User: Which surface of adrenal ferredoxin does this nanobody cover?

Target: SSSEDKITVHFINRDGEKLTAKGKIGDSLLDVVVENNLDIDGFGACEGTLACSTCHLIFEDHVYEKLDVITDEENDMLDLAYGLTDRSRLGCQICLSKWMDNMTVRVPEAVADARQSVDVGKNS

Starting nanobody: QVQLQESGGGLVQAGGSLRLSCAASGSTSNIKIMGWYRQAPGKQRELVAHSSRRGRTKYADSVKGRFTISRDNAKNTVYLQMNSLKPEDTAVYYCNAISVYETGELIHYWGQGTQVTVSS

Backbone model:
Amino acid sequence: SSSEDKITVHFINRDGEKLTAKGKIGDSLLDVVVENNLDIDGFGACEGTLACSTCHLIFEDHVYEKLDVITDEENDMLDLAYGLTDRSRLGCQICLSKWMDNMTVRVPEAVADARQSVDVGKNS
Amino acid sequence: QVQLQESGGGLVQAGGSLRLSCAASGSTSNIKIMGWYRQAPGKQRELVAHSSRRGRTKYADSVKGRFTISRDNAKNTVYLQMNSLKPEDTAVYYCNAISVYETGELIHYWGQGTQVTVSS
């Protein structure tokens, strides 16, 4: 029924593992990660307040094309996202709609030991 | 470490133009934002303009329409074209770069500053 409409979202984690979760229509992708306790390290540190970019997700082309127009505030924070692509959005700003059922989103890959390396461009 | 080298400052009469340049060297691959701040004597440092790697720009209201920021990502260089200069534009102009790491960590780098003086 409409009161229990849920869709399925697949998250491809940094190690390539597929995490499948259900979320209610209207929930953000951050809500999905938090409510399902998905093991995505460091995700959503600012709790959706647009004070960080740790909810950065990469979308399939056909999904990205249908997303609501990005706001300047989200774009400003997204410009600071590590691993930014042309299909990137902040997951806390993307709320589930029925057409998104079974979509796949990817967590940006991390550069190992960036702080310990200090020398960017060596093993990054 | 990122090092920033400004150039192009100087003395100019009101209504004139100057072009500032700032080249980044060192560990430049993670630089996301480059831009310019300025500080007049007795005032707080204020944003003038900045540009993201994707080319999105922001300007202080006081300079919109007169200043243009541009960026050459291949050279890690940002430029500030300053037209229709006014005495109130007199300040030390500082280049700024923001690098972002995988954890979301932000590091700000600053240049030494270049003096811009606009005489009436």

Model: It covers an acidic helical stretch carrying target D72, N75, D76 and D79, and a neighbouring hydrophobic patch of L80, Y82 and L84. CDR2 faces the acidic side, while CDR1 and CDR3 meet the patch. Numbering runs sequentially along each chain, not by an antibody scheme. All structures and outcomes here are computed predictions, not measurements.

User: What does S27D+S52D+K58A do to the nanobody?

Model: In CDR2, S52 hydrogen-bonds to target D79 and K58 forms a salt bridge with D76; S27 in CDR1 has no stable partner. The modelled interface deteriorates, and the mutant cannot be placed reliably. Adding acid and removing a lysine beside an acidic helix is probably unfavorable, though the substitutions' effects cannot be separated.

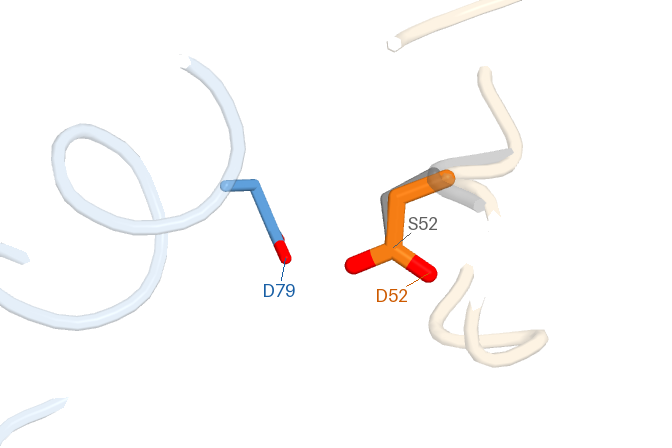
S52D is overlaid on the parent's pose near target D79, with the old side chain gray, the new one orange and target residues blue. Here and below, any dashes link polar atoms that lie close in one sampled model; some don't hold up in repeat predictions, and the text doesn't count them.

User: What about R56K+L106F?

Model: R56 in CDR2 pairs with target D72, D76 and D79 and lies against N75, while L106 in CDR3 rests on L80. Again the modelled interface deteriorates, leaving no dependable pose. Lysine may not span the acids as arginine does, or phenylalanine may crowd L80.

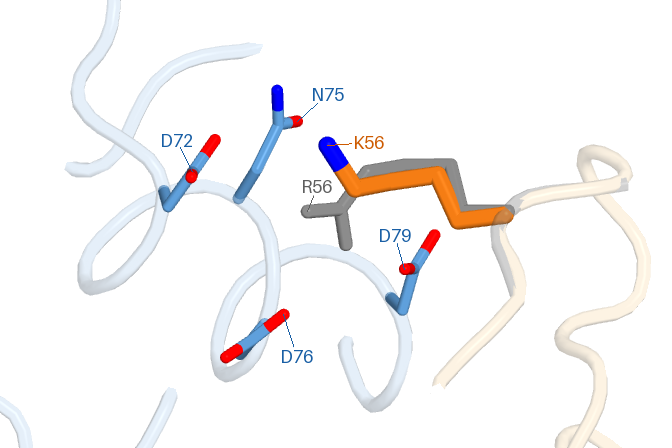
R56K is overlaid on the parent's pose among target D72, N75, D76 and D79.

User: And R54G?

Model: R54 in CDR2 hydrogen-bonds to the side chain and backbone of target N75, pairs with D79 and leans on L84. With glycine, the modelled interface deteriorates and the placement becomes uncertain. This arginine apparently ties the acidic helix to the hydrophobic patch, which glycine cannot do.

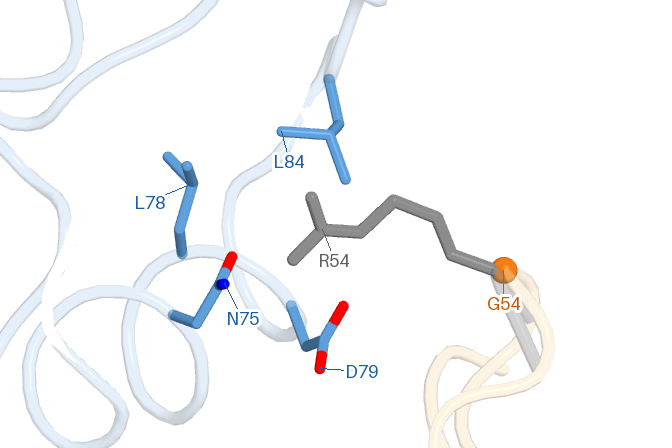
R54G is overlaid on the parent's pose beside target N75, L78, D79 and L84.

User: How does I98Y fare?

Model: I98 in CDR3 only grazes target L80. The modelled interface deteriorates, and no trustworthy pose emerges. So light a contact explains little, though a bulky ring might disturb the loop.

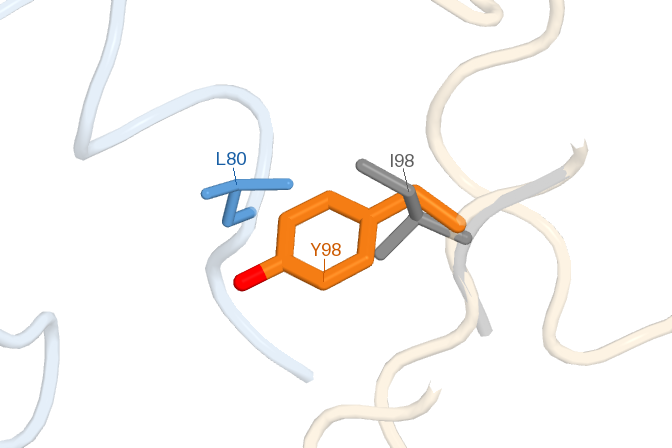
I98Y is overlaid on the parent's pose near target L80.

User: What happens with K58R?

Model: This replaces the lysine paired with target D76. Although the charge is kept, the modelled interface deteriorates and the pose is unresolved. Side-chain shape may matter here as well as charge.

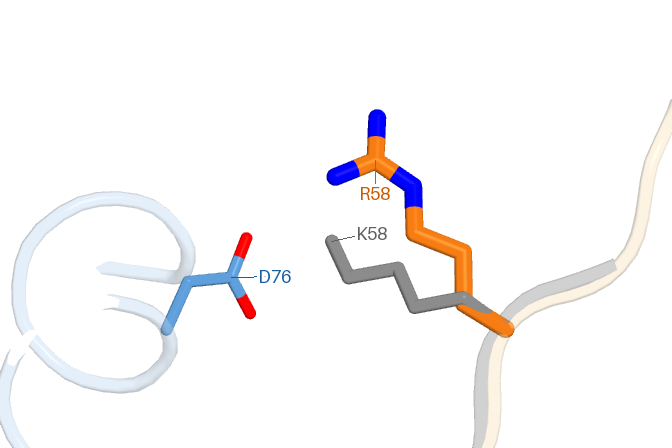
K58R is overlaid on the parent's pose next to target D76.

User: And K32M?

Model: K32 in CDR1 brushes target D79, L80, A81 and G83. This substitution improves the modelled interface, so the mutant becomes the parent. The nanobody shifts, and M32 settles against L84. An uncharged, flexible chain probably suits this hydrophobic spot better than lysine.

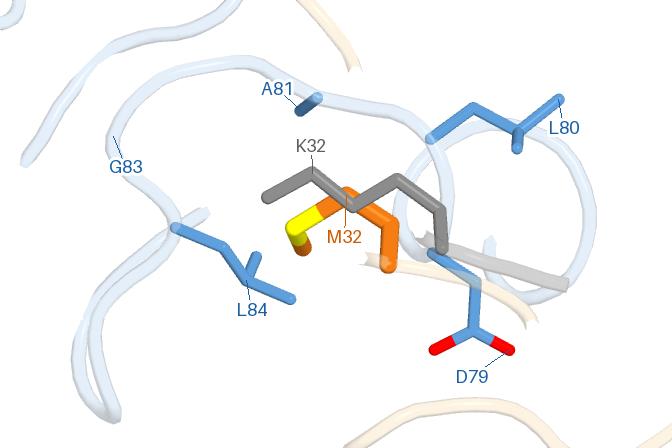
K32M is shown with target D79, L80, A81, G83 and L84.

User: What does R56F+Y101F+E105D give?

Model: In this parent, R56 lies against target N75 and pairs with D76 and D79. In CDR3, Y101 skims Y82 and E105 has no lasting contact. The modelled interface deteriorates sharply, with no credible placement. Losing R56's salt bridges is the likeliest cause, but it is not isolated.

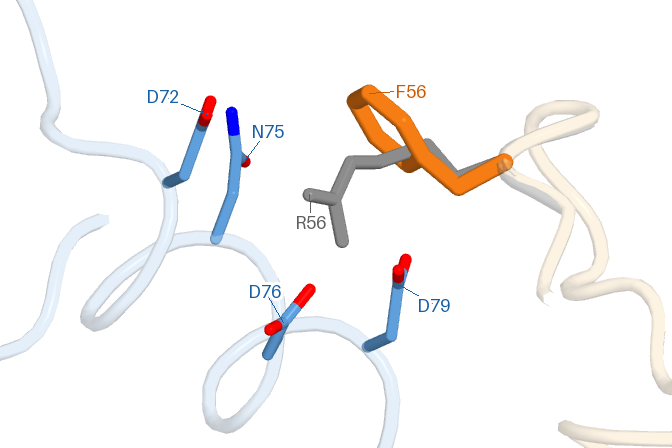
R56F is overlaid on the parent's pose among target D72, N75, D76 and D79.

User: How about L106A+Y109W?

Model: L106 now touches target L80 only lightly, and Y109, also in CDR3, has no steady partner. The pair makes the modelled interface deteriorate. Neither new residue holds onto the target, the pose moves, and M32 loses L84. CDR3 may therefore help position contacts made by another loop.

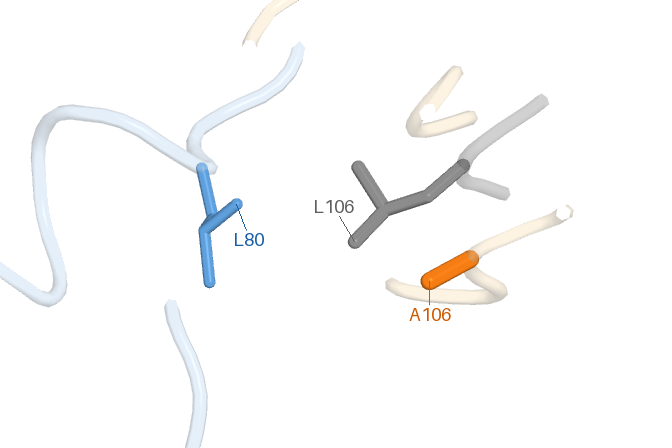
L106A is shown near target L80.

User: And S29A?

Model: S29 in CDR1 makes no persistent contact. The modelled interface is essentially unchanged, so the parent stays. The pose shifts, but alanine finds no partner either.

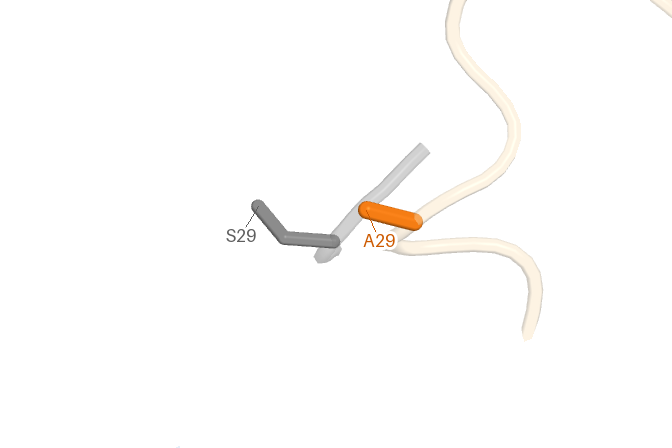
S29A is shown with no target residue close enough to draw.

User: What comes of I33P+S52L+Y101H?

Model: I33 in CDR1 sits on target L80, S52 hydrogen-bonds to D79, and Y101 grazes Y82. A large deterioration of the modelled interface follows, and the pose is unreliable. Leucine cannot supply serine's hydrogen bond and proline may distort CDR1, but any of the substitutions could contribute.

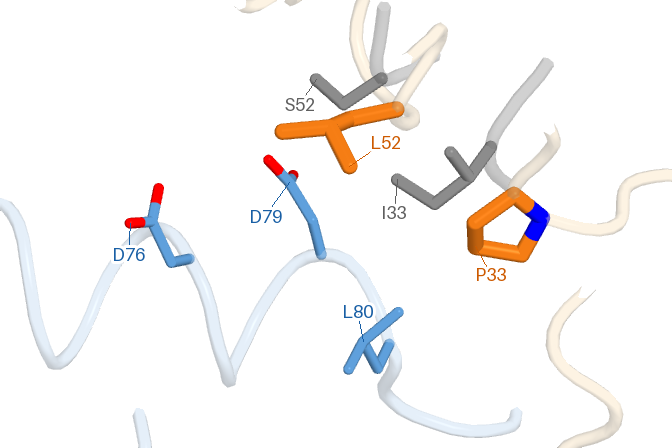
S52L and I33P are shown with target D76, D79 and L80.

User: What about R53I+G55M+E102I?

Model: R53 and G55 in CDR2 have no stable contacts, while E102 in CDR3 lies against target Y82. The modelled interface improves, and all three substitutions pass into the new parent. In a shifted pose, I53 brushes L84, M55 remains free and I102 keeps the Y82 contact. Isoleucine plausibly suits that ring better than glutamate, though the gain belongs to the set.

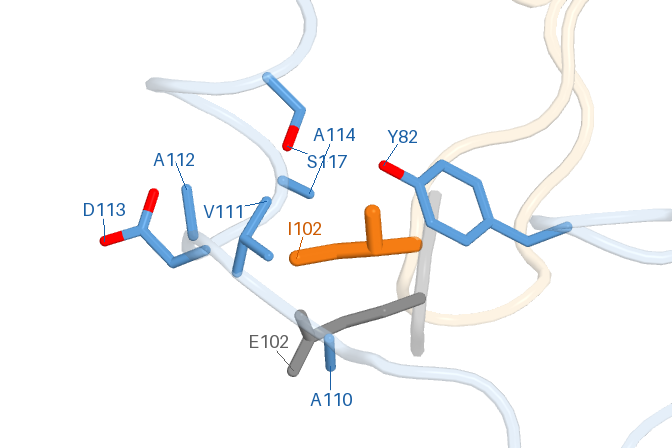
E102I is shown with target Y82 and nearby residues including A110, A112 and A114.

User: And R54H+Y101L?

Model: R54 bonds with target N75 and D79 and rests against L78 and L84; Y101 still skims Y82. Here the modelled interface deteriorates severely, without a settled pose. Histidine lacks arginine's reach and dependable charge, which fits the R54G result, although Y101L may share the blame.

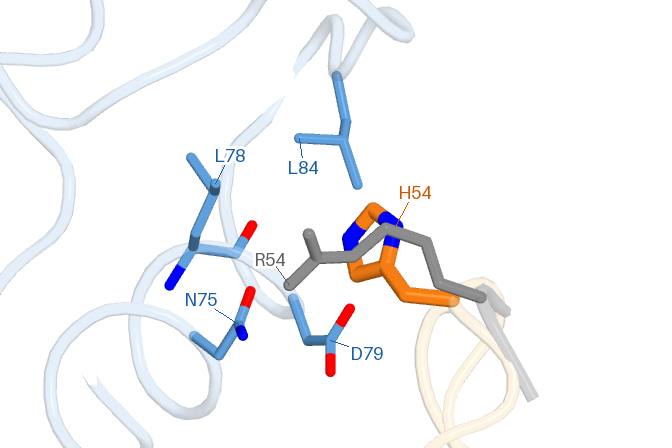
R54H is overlaid on the parent's pose beside target N75, L78, D79 and L84.

User: How does S29G+S52R+I53D do?

Model: S29 has no regular partner, S52 hydrogen-bonds to target D79, and I53 lightly touches L84. The modelled interface deteriorates greatly, and the nanobody's position is uncertain. Arginine may be too large for position 52 despite its complementary charge, and aspartate may be unwelcome beside L84.

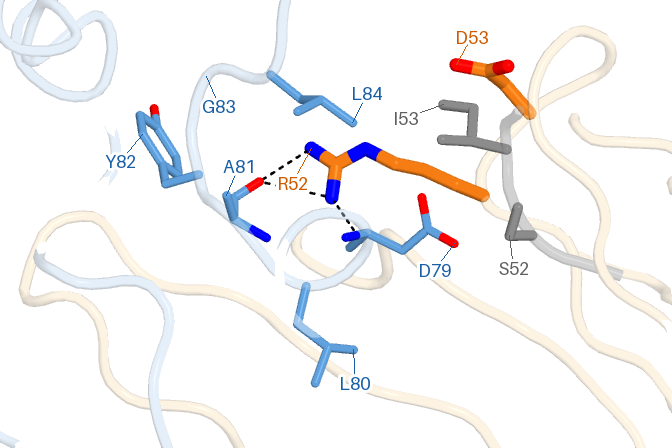
S52R and I53D are shown with the target stretch from D79 to L84.

User: And S27A?

Model: S27 has no sustained contact with the target. The modelled interface holds about level, and the parent is kept. Alanine makes no lasting contact either, suggesting the hydroxyl contributes little.

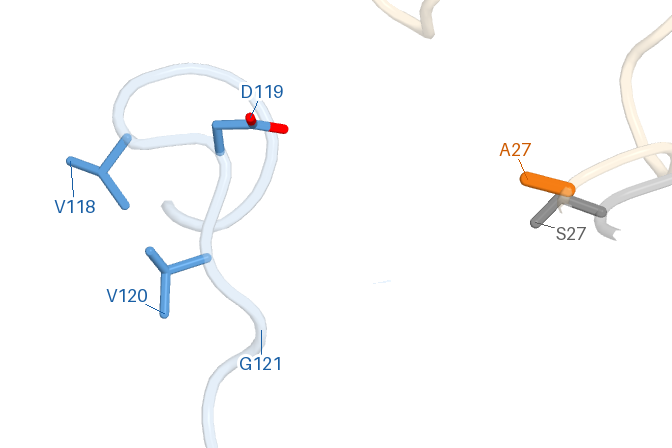
S27A is shown near target V118, D119, V120 and G121.

User: What does S29A+H108P do?

Model: Neither S29 nor H108, in CDR3, has a steady partner. The modelled interface improves greatly, making this mutant the parent. The pose shifts and CDR1 engages the target's C-terminal stretch: A29 lies against D113 and forms a backbone-to-backbone hydrogen bond with A114. Binder T28 hydrogen-bonds to R115, N30 bonds to the backbone of A112, and M32 reaches A114, while R56 gives up a salt bridge to D72.

P108 itself stays off the target and may act through loop shape. S29A alone was neutral in an earlier parent, so the gain may depend on proline or the intervening substitutions.

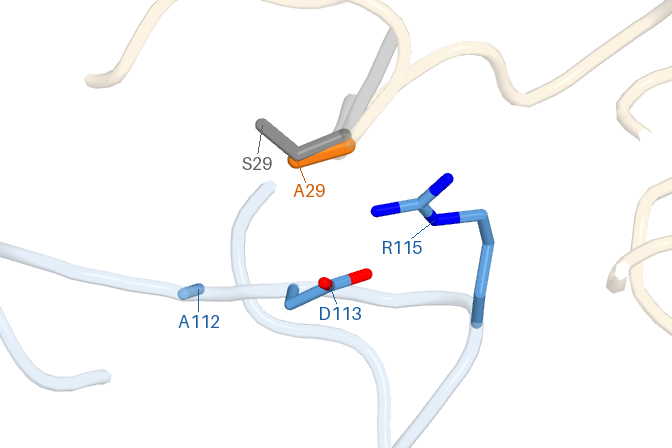
S29A is shown near target A112, D113 and R115, with the old binder overlaid on the new pose.

User: And A29Y+R54T?

Model: A29 contacts target D113 and A114, while R54 bonds with N75 and D79 and lies along L78, L84 and V118. The modelled interface deteriorates steeply, with no reliable pose. Threonine cannot reproduce arginine's network, and tyrosine may crowd the close backbone approach at position 29.

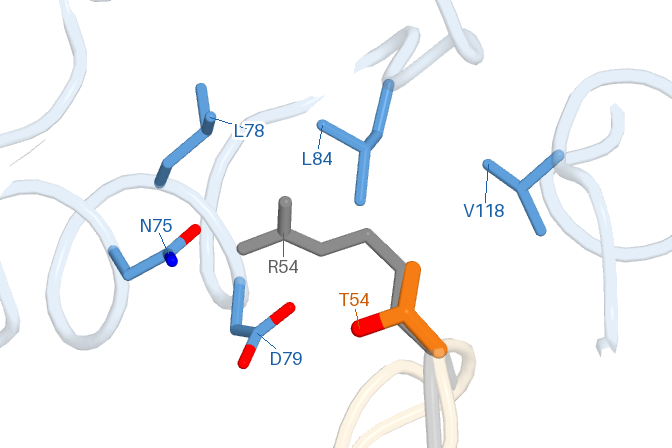
R54T is overlaid on the parent's pose beside target N75, L78, D79, L84 and V118.

User: Which design comes out best overall?

Model: The one carrying S29A+K32M+R53I+G55M+E102I+H108P. Its modelled interface is greatly improved over the start and is predicted with confidence.

Its sequence: QVQLQESGGGLVQAGGSLRLSCAASGSTANIMIMGWYRQAPGKQRELVAHSSIRMRTKYADSVKGRFTISRDNAKNTVYLQMNSLKPEDTAVYYCNAISVYITGELIPYWGQGTQVTVSS

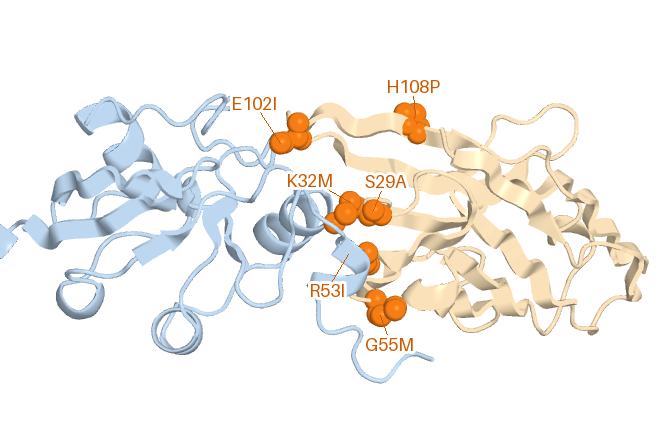
The whole final complex is shown with the target pale blue, the binder pale orange and the substituted side chains as orange spheres.

User: So what does this target want from a binder?

Model: At the acidic helix, the predictions favor binder R54, R56 and K58 for salt bridges to target D76 and D79, with a small hydroxyl at position 52 bonding to D79. Every mutant altering these positions fares worse, although only R54G and K58R isolate a single one.

Around target L80, Y82 and L84, they favor nonpolar side chains: binder M32, I33, V100, I102 and L106. At the C-terminal stretch, they favor a close CDR1 approach, with small A29 between the hydrogen-bonding T28 and N30, in a design that also carries P108. There, binder I53 meets target A114 and R115, M55 meets V120 and N123, and framework N76 hydrogen-bonds to R115.

The predictions argue against acidic or bulky residues at binder position 52, shorter side chains at 54, lysine at 32 and tyrosine at 98, and against assuming that lysine and arginine are interchangeable.